The target is a SLOG family protein from Streptomyces.

Target sequence: MKILVTGSRDWEDAATVERAIFHALYETKTAHRESVLIHGACPTGADAQAARYATAMGMHVLAVPAQWDRWGKSAGYIRNGEMIDLDPDVCLAFIRSRSRGASMTADLAEKAGIETRRVLA

Starting binder sequence: MSLEEREEASLLGLDQAIYLAERALRLAESGRYEETRRILSALRTVIEFIEEVERGRDYSPEFLAEFRAASRELRDRIAEALEELRRARRR

Predicted structure:
Amino acid sequence: MKILVTGSRDWEDAATVERAIFHALYETKTAHRESVLIHGACPTGADAQAARYATAMGMHVLAVPAQWDRWGKSAGYIRNGEMIDLDPDVCLAFIRSRSRGASMTADLAEKAGIETRRVLA
Amino acid sequence: MSLEEREEASLLGLDQAIYLAERALRLAESGRYEETRRILSALRTVIEFIEEVERGRDYSPEFLAEFRAASRELRDRIAEALEELRRARRR
């Protein structure tokens, strides 16, 4: 199972991120070690929290960094499309204070037909 | 999910957690304490889940017996790993 995590850089509640990942795998009877956690390589917030949890629980972790040197201001948008193109089974979006960046990735996943779950704070 | 599917998924989740708790114990015995703490911290999510299942009322007696036995095994492995961490702090 491929789980895309996106979220605000200032997301604080790691337990909420961890529960969301756990329950997504529980619902599909999927082992952590047979699953991939996809994230945008943000060093803080939901990305970092999800990556730490995934590593601890034995999931495969696939970080997709933005290529700022190559694409400039477009790098974030391009990176988000690259994550969607990996065809995740579910997108988990952790959105604080109506962050537009995290909301945009969730909207893109939804438009691509990916099951998308938003957690607001 | 049907009741039977929830029972199967719950036991799968516990089996994975026992494996990870045993790994955490081995890491602690080898002096790899930060890795031990990370696994134990992540396993708090499984402990919360166990408590949710134990509050459920629809599960079969056969499942609950198996689930409780596996839950005790998980808690024992976690306790052993925690004891190794405590010994390290006293050294």

All structures and binding outcomes described here are computed predictions, not measurements.

## Trial 1: positions 12 and 49

Leu12Trp + Phe49Met ranks worse than the starting binder, which remains the working design. In the original, Leu12 on the binder's first helix lies against target Lys29, and Phe49 on the second meets target Phe22 and Tyr26. The variant cannot be placed reliably on the target. Extra bulk at 12 or the loss of an aromatic ring at 49 could be responsible.

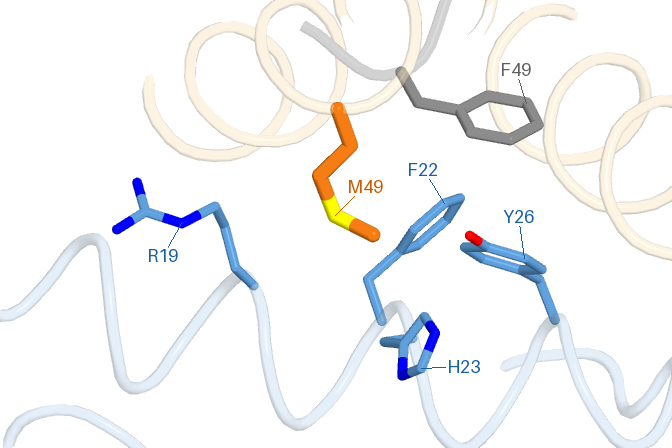
Phe49Met beside target Arg19, Phe22, His23 and Tyr26, with the old side chain gray, the new one orange and target residues blue. The close-ups each come from a single predicted structure, whose polar contacts are dashed; a bond that most other predictions lack is treated as absent in the text.

## Trial 2: position 8

Glu8Gln ranks worse and is dropped. Binder Glu8, on the first helix, forms a salt bridge with Lys29 in a target loop, whereas the similarly sized but neutral glutamine only grazes that lysine. One replacement cannot establish whether the lost bridge causes the decline.

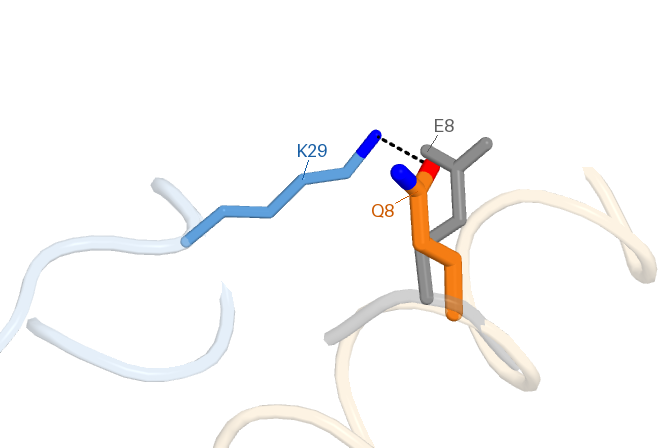
Glu8Gln near target Lys29.

## Trial 3: position 19

With Tyr19Glu the binder ranks far better, and this becomes the working design. The tyrosine on the first helix has no consistent partner, but glutamate forms a salt bridge with target Arg33. Pairing with this positive loop residue probably accounts for much of the gain.

Other contacts shift too. Binder Ser10 gains a hydrogen bond to target Tyr26, and binder Phe49 reaches target Arg19 and His23, while binder Glu48 loses its bridge to Arg19.

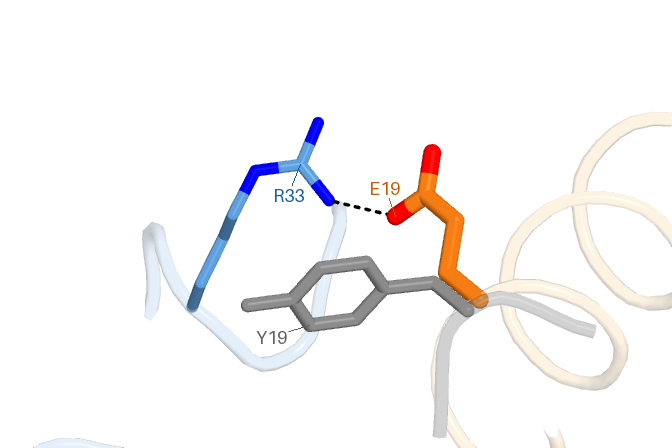
Tyr19Glu near target Arg33.

## Trial 4: positions 16 and 53

Gln16Met + Val53Ile ranks far worse, and neither replacement is kept. Binder Gln16 hydrogen-bonds to the backbone of target Thr30 and His32 and to the His32 side chain, while binder Val53 rests on target Tyr26. The variant has no dependable binding geometry. Methionine cannot reproduce the amide's hydrogen bonds, a plausible cost, although the larger isoleucine may contribute.

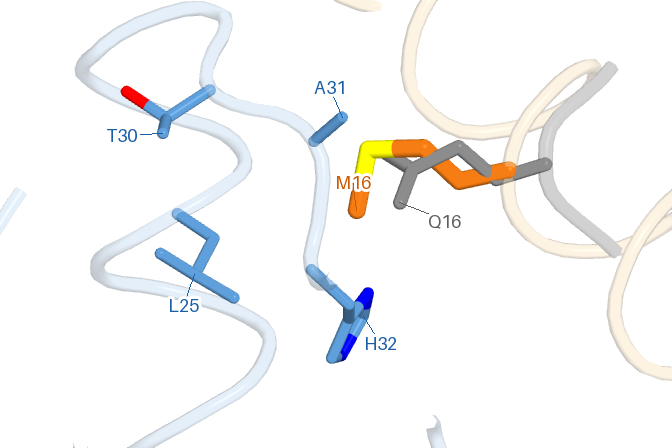
Gln16Met beside target Leu25, Thr30, Ala31 and His32.

## Trial 5: positions 6 and 12

Arg6Ile + Leu12Gln leaves the ranking about the same, so the working design stands. Binder residue 6 hydrogen-bonds to target Tyr26 through its own backbone, which isoleucine does as well as arginine. Binder Gln12 lies against target Lys29, as the leucine does. Neither contact appears to require the original side chain.

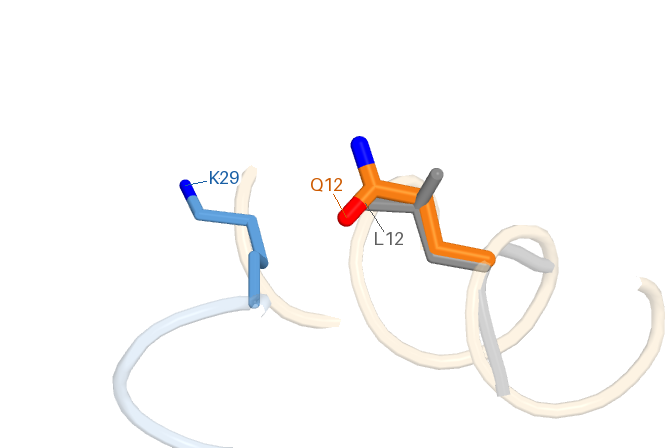
Leu12Gln next to target Lys29.

## Trial 6: position 46

Val46Trp ranks far worse and is set aside. Binder Val46, on the second helix, fits against target Phe22 and Tyr53; with tryptophan, the predicted complex becomes uncertain. Although aromatic rings often pair well, the likely difficulty is space, since an indole needs much more room than a valine.

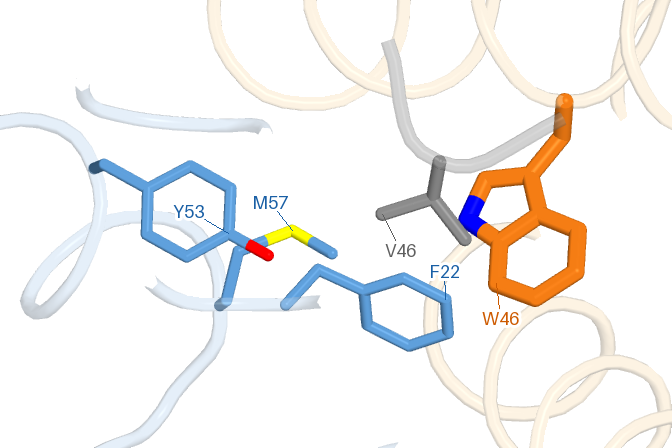
Val46Trp near target Phe22, Tyr53 and Met57, with the variant laid onto the earlier design's pose.

## Trial 7: position 39

The Ile39Pro variant ranks far worse and is discarded. Binder Ile39 touches target Ala56, and the proline variant yields no trustworthy placement. Proline lacks the backbone NH used in helical hydrogen bonding, so it may distort the binder's second helix as well as remove a nonpolar contact.

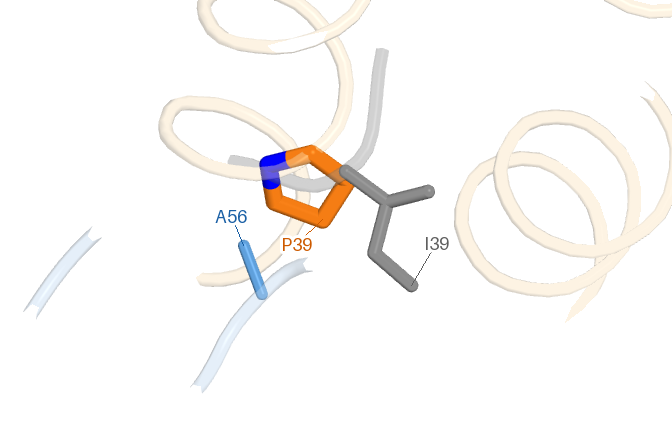
Ile39Pro near target Ala56.

## Trial 8: position 13

Gly13Gln ranks better and joins Glu19 in the working design. Glycine, on the binder's first helix, scarcely reaches target Phe22. Glutamine extends along target Phe22 and Tyr26 and hydrogen-bonds to His32 and the backbone of Thr30. It seems to suit a gap lined by both aromatic and polar groups, and it also favors a helix more than glycine does.

Nearby, binder Glu5 gains a salt bridge with target Lys29, while hydrogen bonds from binder Ser10 to target Tyr26 and from binder Gln16 to the target His32 side chain disappear.

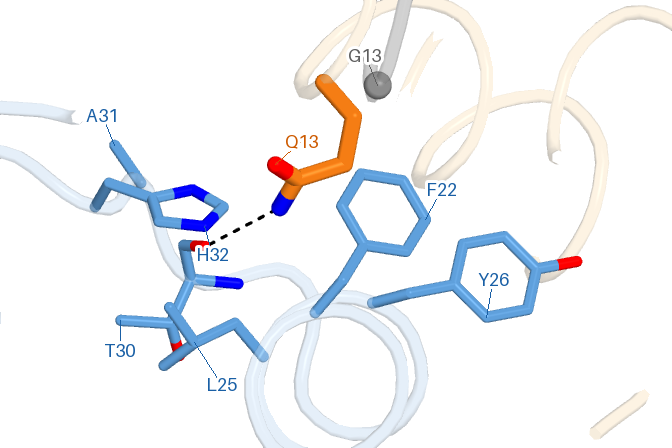
Gly13Gln among target Phe22, Leu25, Tyr26, Thr30, Ala31 and His32.

## Trial 9: position 5

Glu5Gln ranks about level with the working design and is not adopted. The salt bridge from binder Glu5 to target Lys29 gives way to a glancing contact. This pairing near the start of the first helix appears dispensable, perhaps because water competes effectively for the charges.

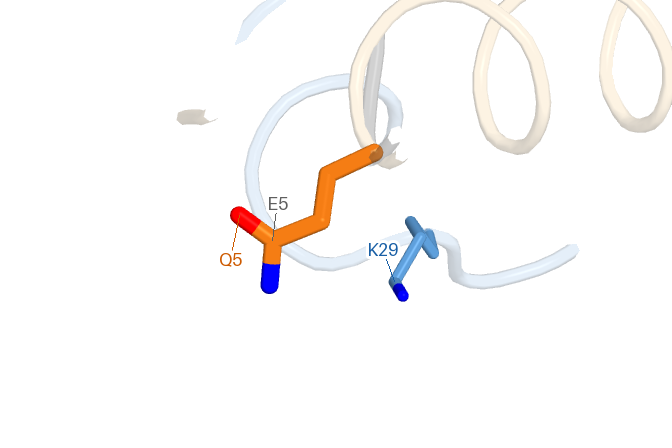
Glu5Gln near target Lys29.

## Trial 10: position 49

Phe49Leu ranks worse, so phenylalanine stays. The binder's ring spans target Phe22 and Tyr26, whereas leucine meets Arg19 and Phe22 and no longer reaches Tyr26. Binder Thr45 also loses contact with target Arg19 and Phe22. A broad aromatic face probably covers this part of the target helix better than an aliphatic chain, a reading consistent with the methionine variant in trial 1.

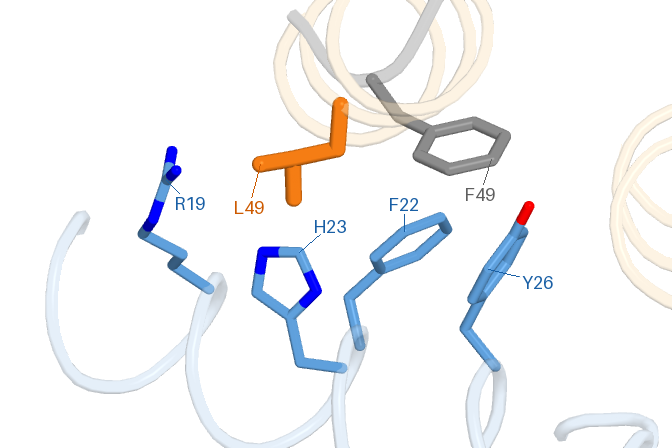
Phe49Leu beside target Arg19, Phe22, His23 and Tyr26.

## Trial 11: position 39

Ile39Trp ranks far worse and is not retained. In the current working design, binder Ile39 only brushes target Ala56, and tryptophan makes fuller contact with it. The contacts therefore do not explain the result. Since proline also fares poorly, isoleucine may matter for the structure of the binder itself.

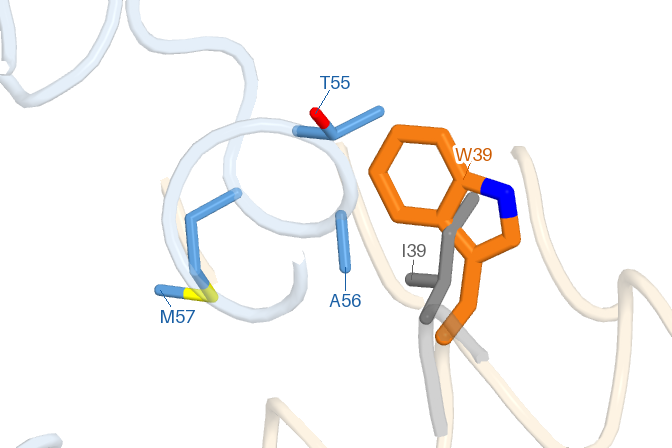
Ile39Trp near target Thr55, Ala56 and Met57.

## Trial 12: position 48

Glu48Phe makes little difference to the ranking, and the working design keeps glutamate. Binder Glu48, on the second helix, has a salt bridge with target Arg19 at this stage. Phenylalanine instead lies against the arginine, and binder Glu52 gains a hydrogen bond to target His23. Arginine can pair with either acids or aromatic rings, so the new contacts may offset the old one.

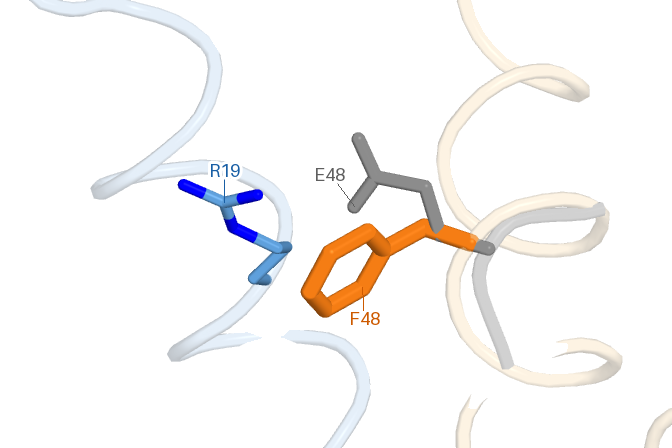
Glu48Phe next to target Arg19.

## Trial 13: position 42

With Ala42His the binder ranks far worse, and alanine is retained. Binder Ala42, on the second helix, sits against target Tyr53 and Met57. Histidine keeps these partners, reaches target Phe22 and hydrogen-bonds to Tyr53.

However, the binder shifts: its Arg38 comes close to the like-charged target Arg52, and its Met1 and Glu5 lose target Glu27 and Lys29, respectively. The larger side chain apparently gains local contacts at the expense of the overall fit.

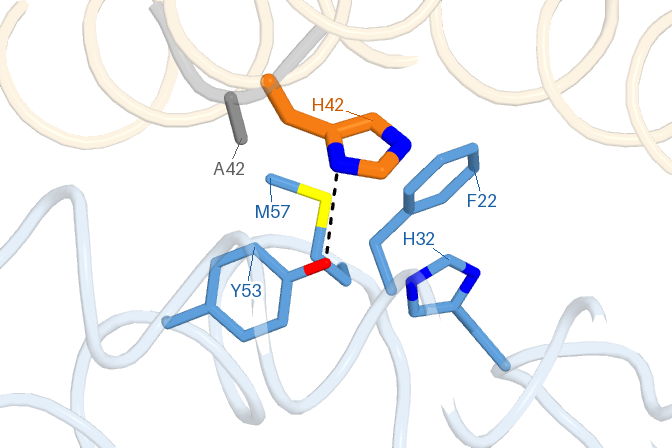
Ala42His near target Phe22, His32, Tyr53 and Met57, with the old binder laid onto the new pose.

## Trial 14: positions 42 and 43

Ala42Trp + Leu43Arg ranks far worse, leaving the working design unchanged. Binder Trp42 touches target Ala56 and Met57 but misses alanine's partner Tyr53. Binder Leu43 has marginal contact with Met57, and arginine finds no lasting partner. Binder Val46 also separates from target Phe22. Bulk at 42 may again displace the helix, though the arginine's share cannot be separated.

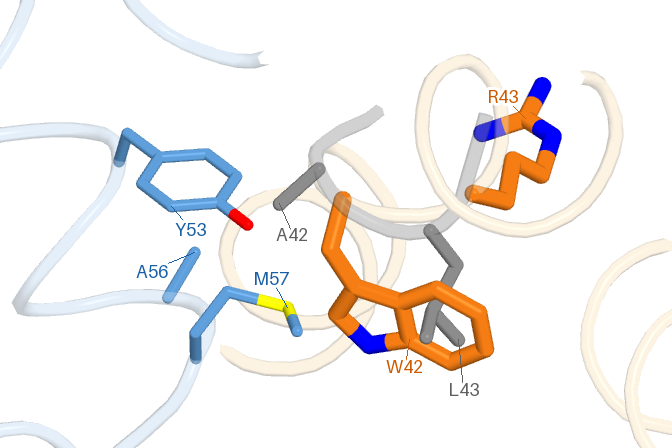
Ala42Trp + Leu43Arg near target Tyr53, Ala56 and Met57.

## Trial 15: positions 6 and 42

Arg6Ser + Ala42Asn also ranks far worse and is dropped. Binder residue 6 hardly meets target Tyr26 before or after. Binder Asn42 keeps target Tyr53 and Met57 and adds Ala56, but brings a polar amide into largely nonpolar surroundings. Position 42 is the likelier cause, because every variant with a larger residue there ranks far worse, although serine is not tested alone.

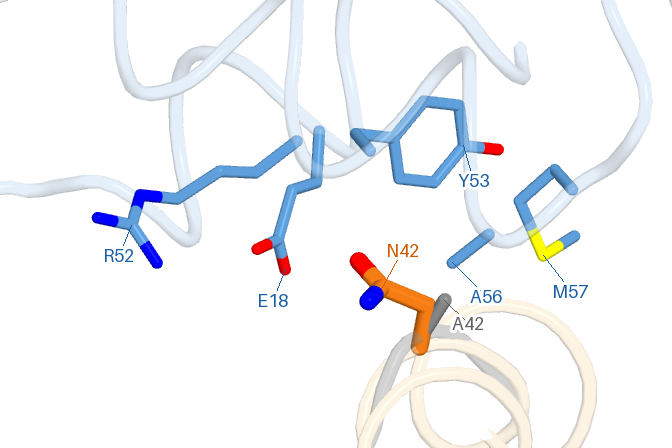
Ala42Asn near target Glu18, Arg52, Tyr53, Ala56 and Met57.

## Trial 16: position 9

Ala9Ile ranks far worse and is not carried forward. Both side chains on the binder's first helix contact target Tyr26 and Lys29. With isoleucine, however, binder Glu8 and Leu12 lose Lys29, and binder Met1 loses target Glu27. Alanine presumably allows a close approach that the larger, branched residue prevents.

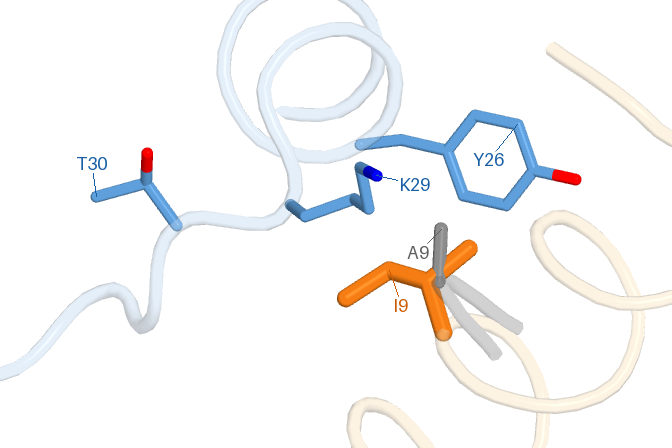
Ala9Ile beside target Tyr26, Lys29 and Thr30.

## Trial 17: positions 16 and 20

Gln16Glu + Leu20Val ranks better, and both replacements enter the working design. Like glutamine, binder Glu16 lies against target Ala31 and His32 and hydrogen-bonds to the His32 backbone. It gives up a hydrogen bond to the target Met57 backbone but adds bonds to the His32 side chain and the Arg33 backbone, along with a salt bridge to Arg33. A carboxylate seems well matched to this loop's hydrogen-bond donors and positive charge.

Binder Val20 preserves leucine's contact with Met57, which binder Leu43 now also meets, and binder Arg23 hydrogen-bonds to the target Ala56 backbone. The smaller valine may allow closer seating, but neither replacement can be credited alone.

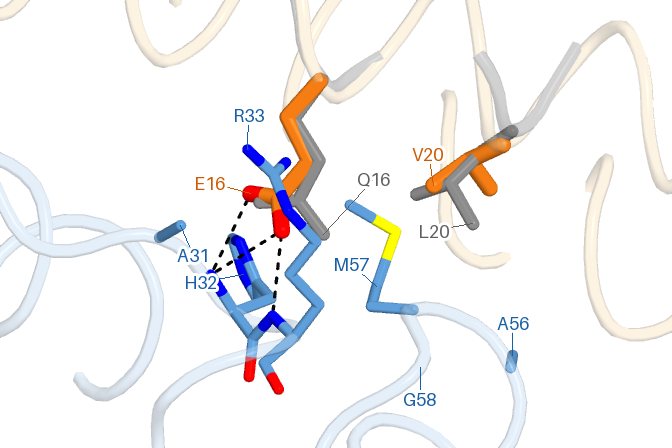
Gln16Glu + Leu20Val near target Ala31, His32, Arg33, Ala56, Met57 and Gly58.

## Trial 18: position 9

The Ala9Pro variant ranks far worse and is set aside. Proline retains alanine's contact with target Tyr26 but loses Lys29. Binder Glu5 and Glu8 lose their bridges to that lysine, and binder Met1 leaves target Glu27. Proline probably distorts the first helix; together with isoleucine, it suggests a need for a small, helix-favoring residue here.

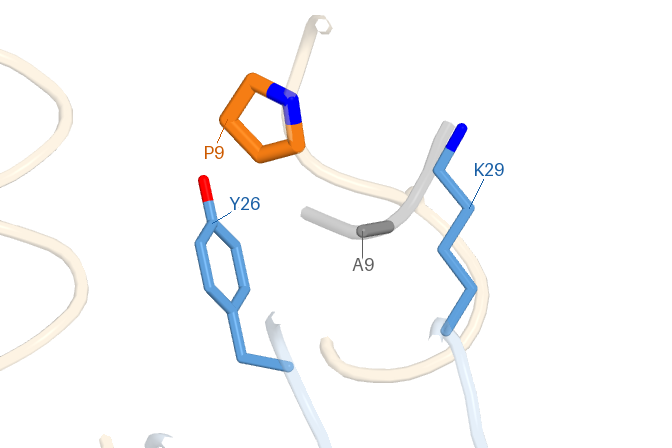
Ala9Pro beside target Tyr26 and Lys29.

## Trial 19: position 8

Glu8Arg ranks about the same, and the working design is kept. The salt bridge from binder Glu8 to target Lys29 disappears, arginine finds no regular partner, and binder Met1 gains contact with target Tyr26. Even charge reversal is tolerated, so the bridge alone does not explain trial 2. The two trials start from different designs, and the intervening replacements may have made this position less important.

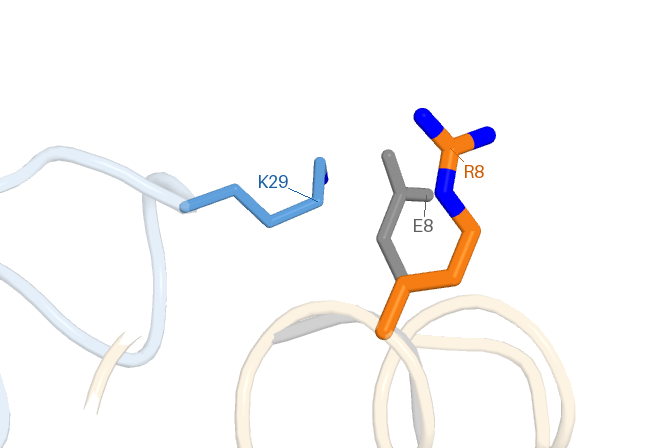
Glu8Arg near target Lys29.

## What the predictions favor

The best design overall comes from trial 17 and carries Gly13Gln + Gln16Glu + Tyr19Glu + Leu20Val. It ranks far better than the start, and its interface is predicted with confidence.

Final binder sequence: MSLEEREEASLLQLDEAIEVAERALRLAESGRYEETRRILSALRTVIEFIEEVERGRDYSPEFLAEFRAASRELRDRIAEALEELRRARRR

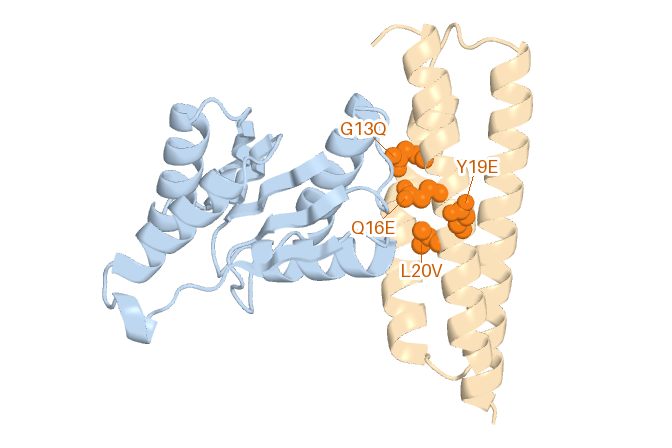
The whole final complex, with the target pale blue, the binder pale orange and side chains that differ from the start as orange spheres.

On the binder's first helix, the predictions favor polar side chains directed at the target loop from Thr30 to Arg33. Glutamate at 19 pairs with Arg33 and gives the largest gain. Glutamine at 13 joins that loop to target Phe22 and Tyr26 through hydrogen bonds and nonpolar contact. Glutamate at 16 engages target His32 and Arg33, and is favored in combination with valine at 20 against target Met57.

Against the target's helices, they favor nonpolar residues of the right size: alanine at binder position 9 by Tyr26, alanine at 42 by Tyr53 and Met57, valine at 46 by Phe22, phenylalanine at 49 across Phe22 and Tyr26, and isoleucine at 39 by Ala56. Binder positions 5, 6, 12 and 48 tolerate some change, and tolerance at 8 depends on the replacement or its context.

The changes to avoid are added bulk at 9, 39, 42 or 46, proline in either helix, loss of the ring at 49 and probably a nonpolar residue at 16. Extra contacts are not expected to improve binding when the side chain making them disturbs the fit of the whole helix.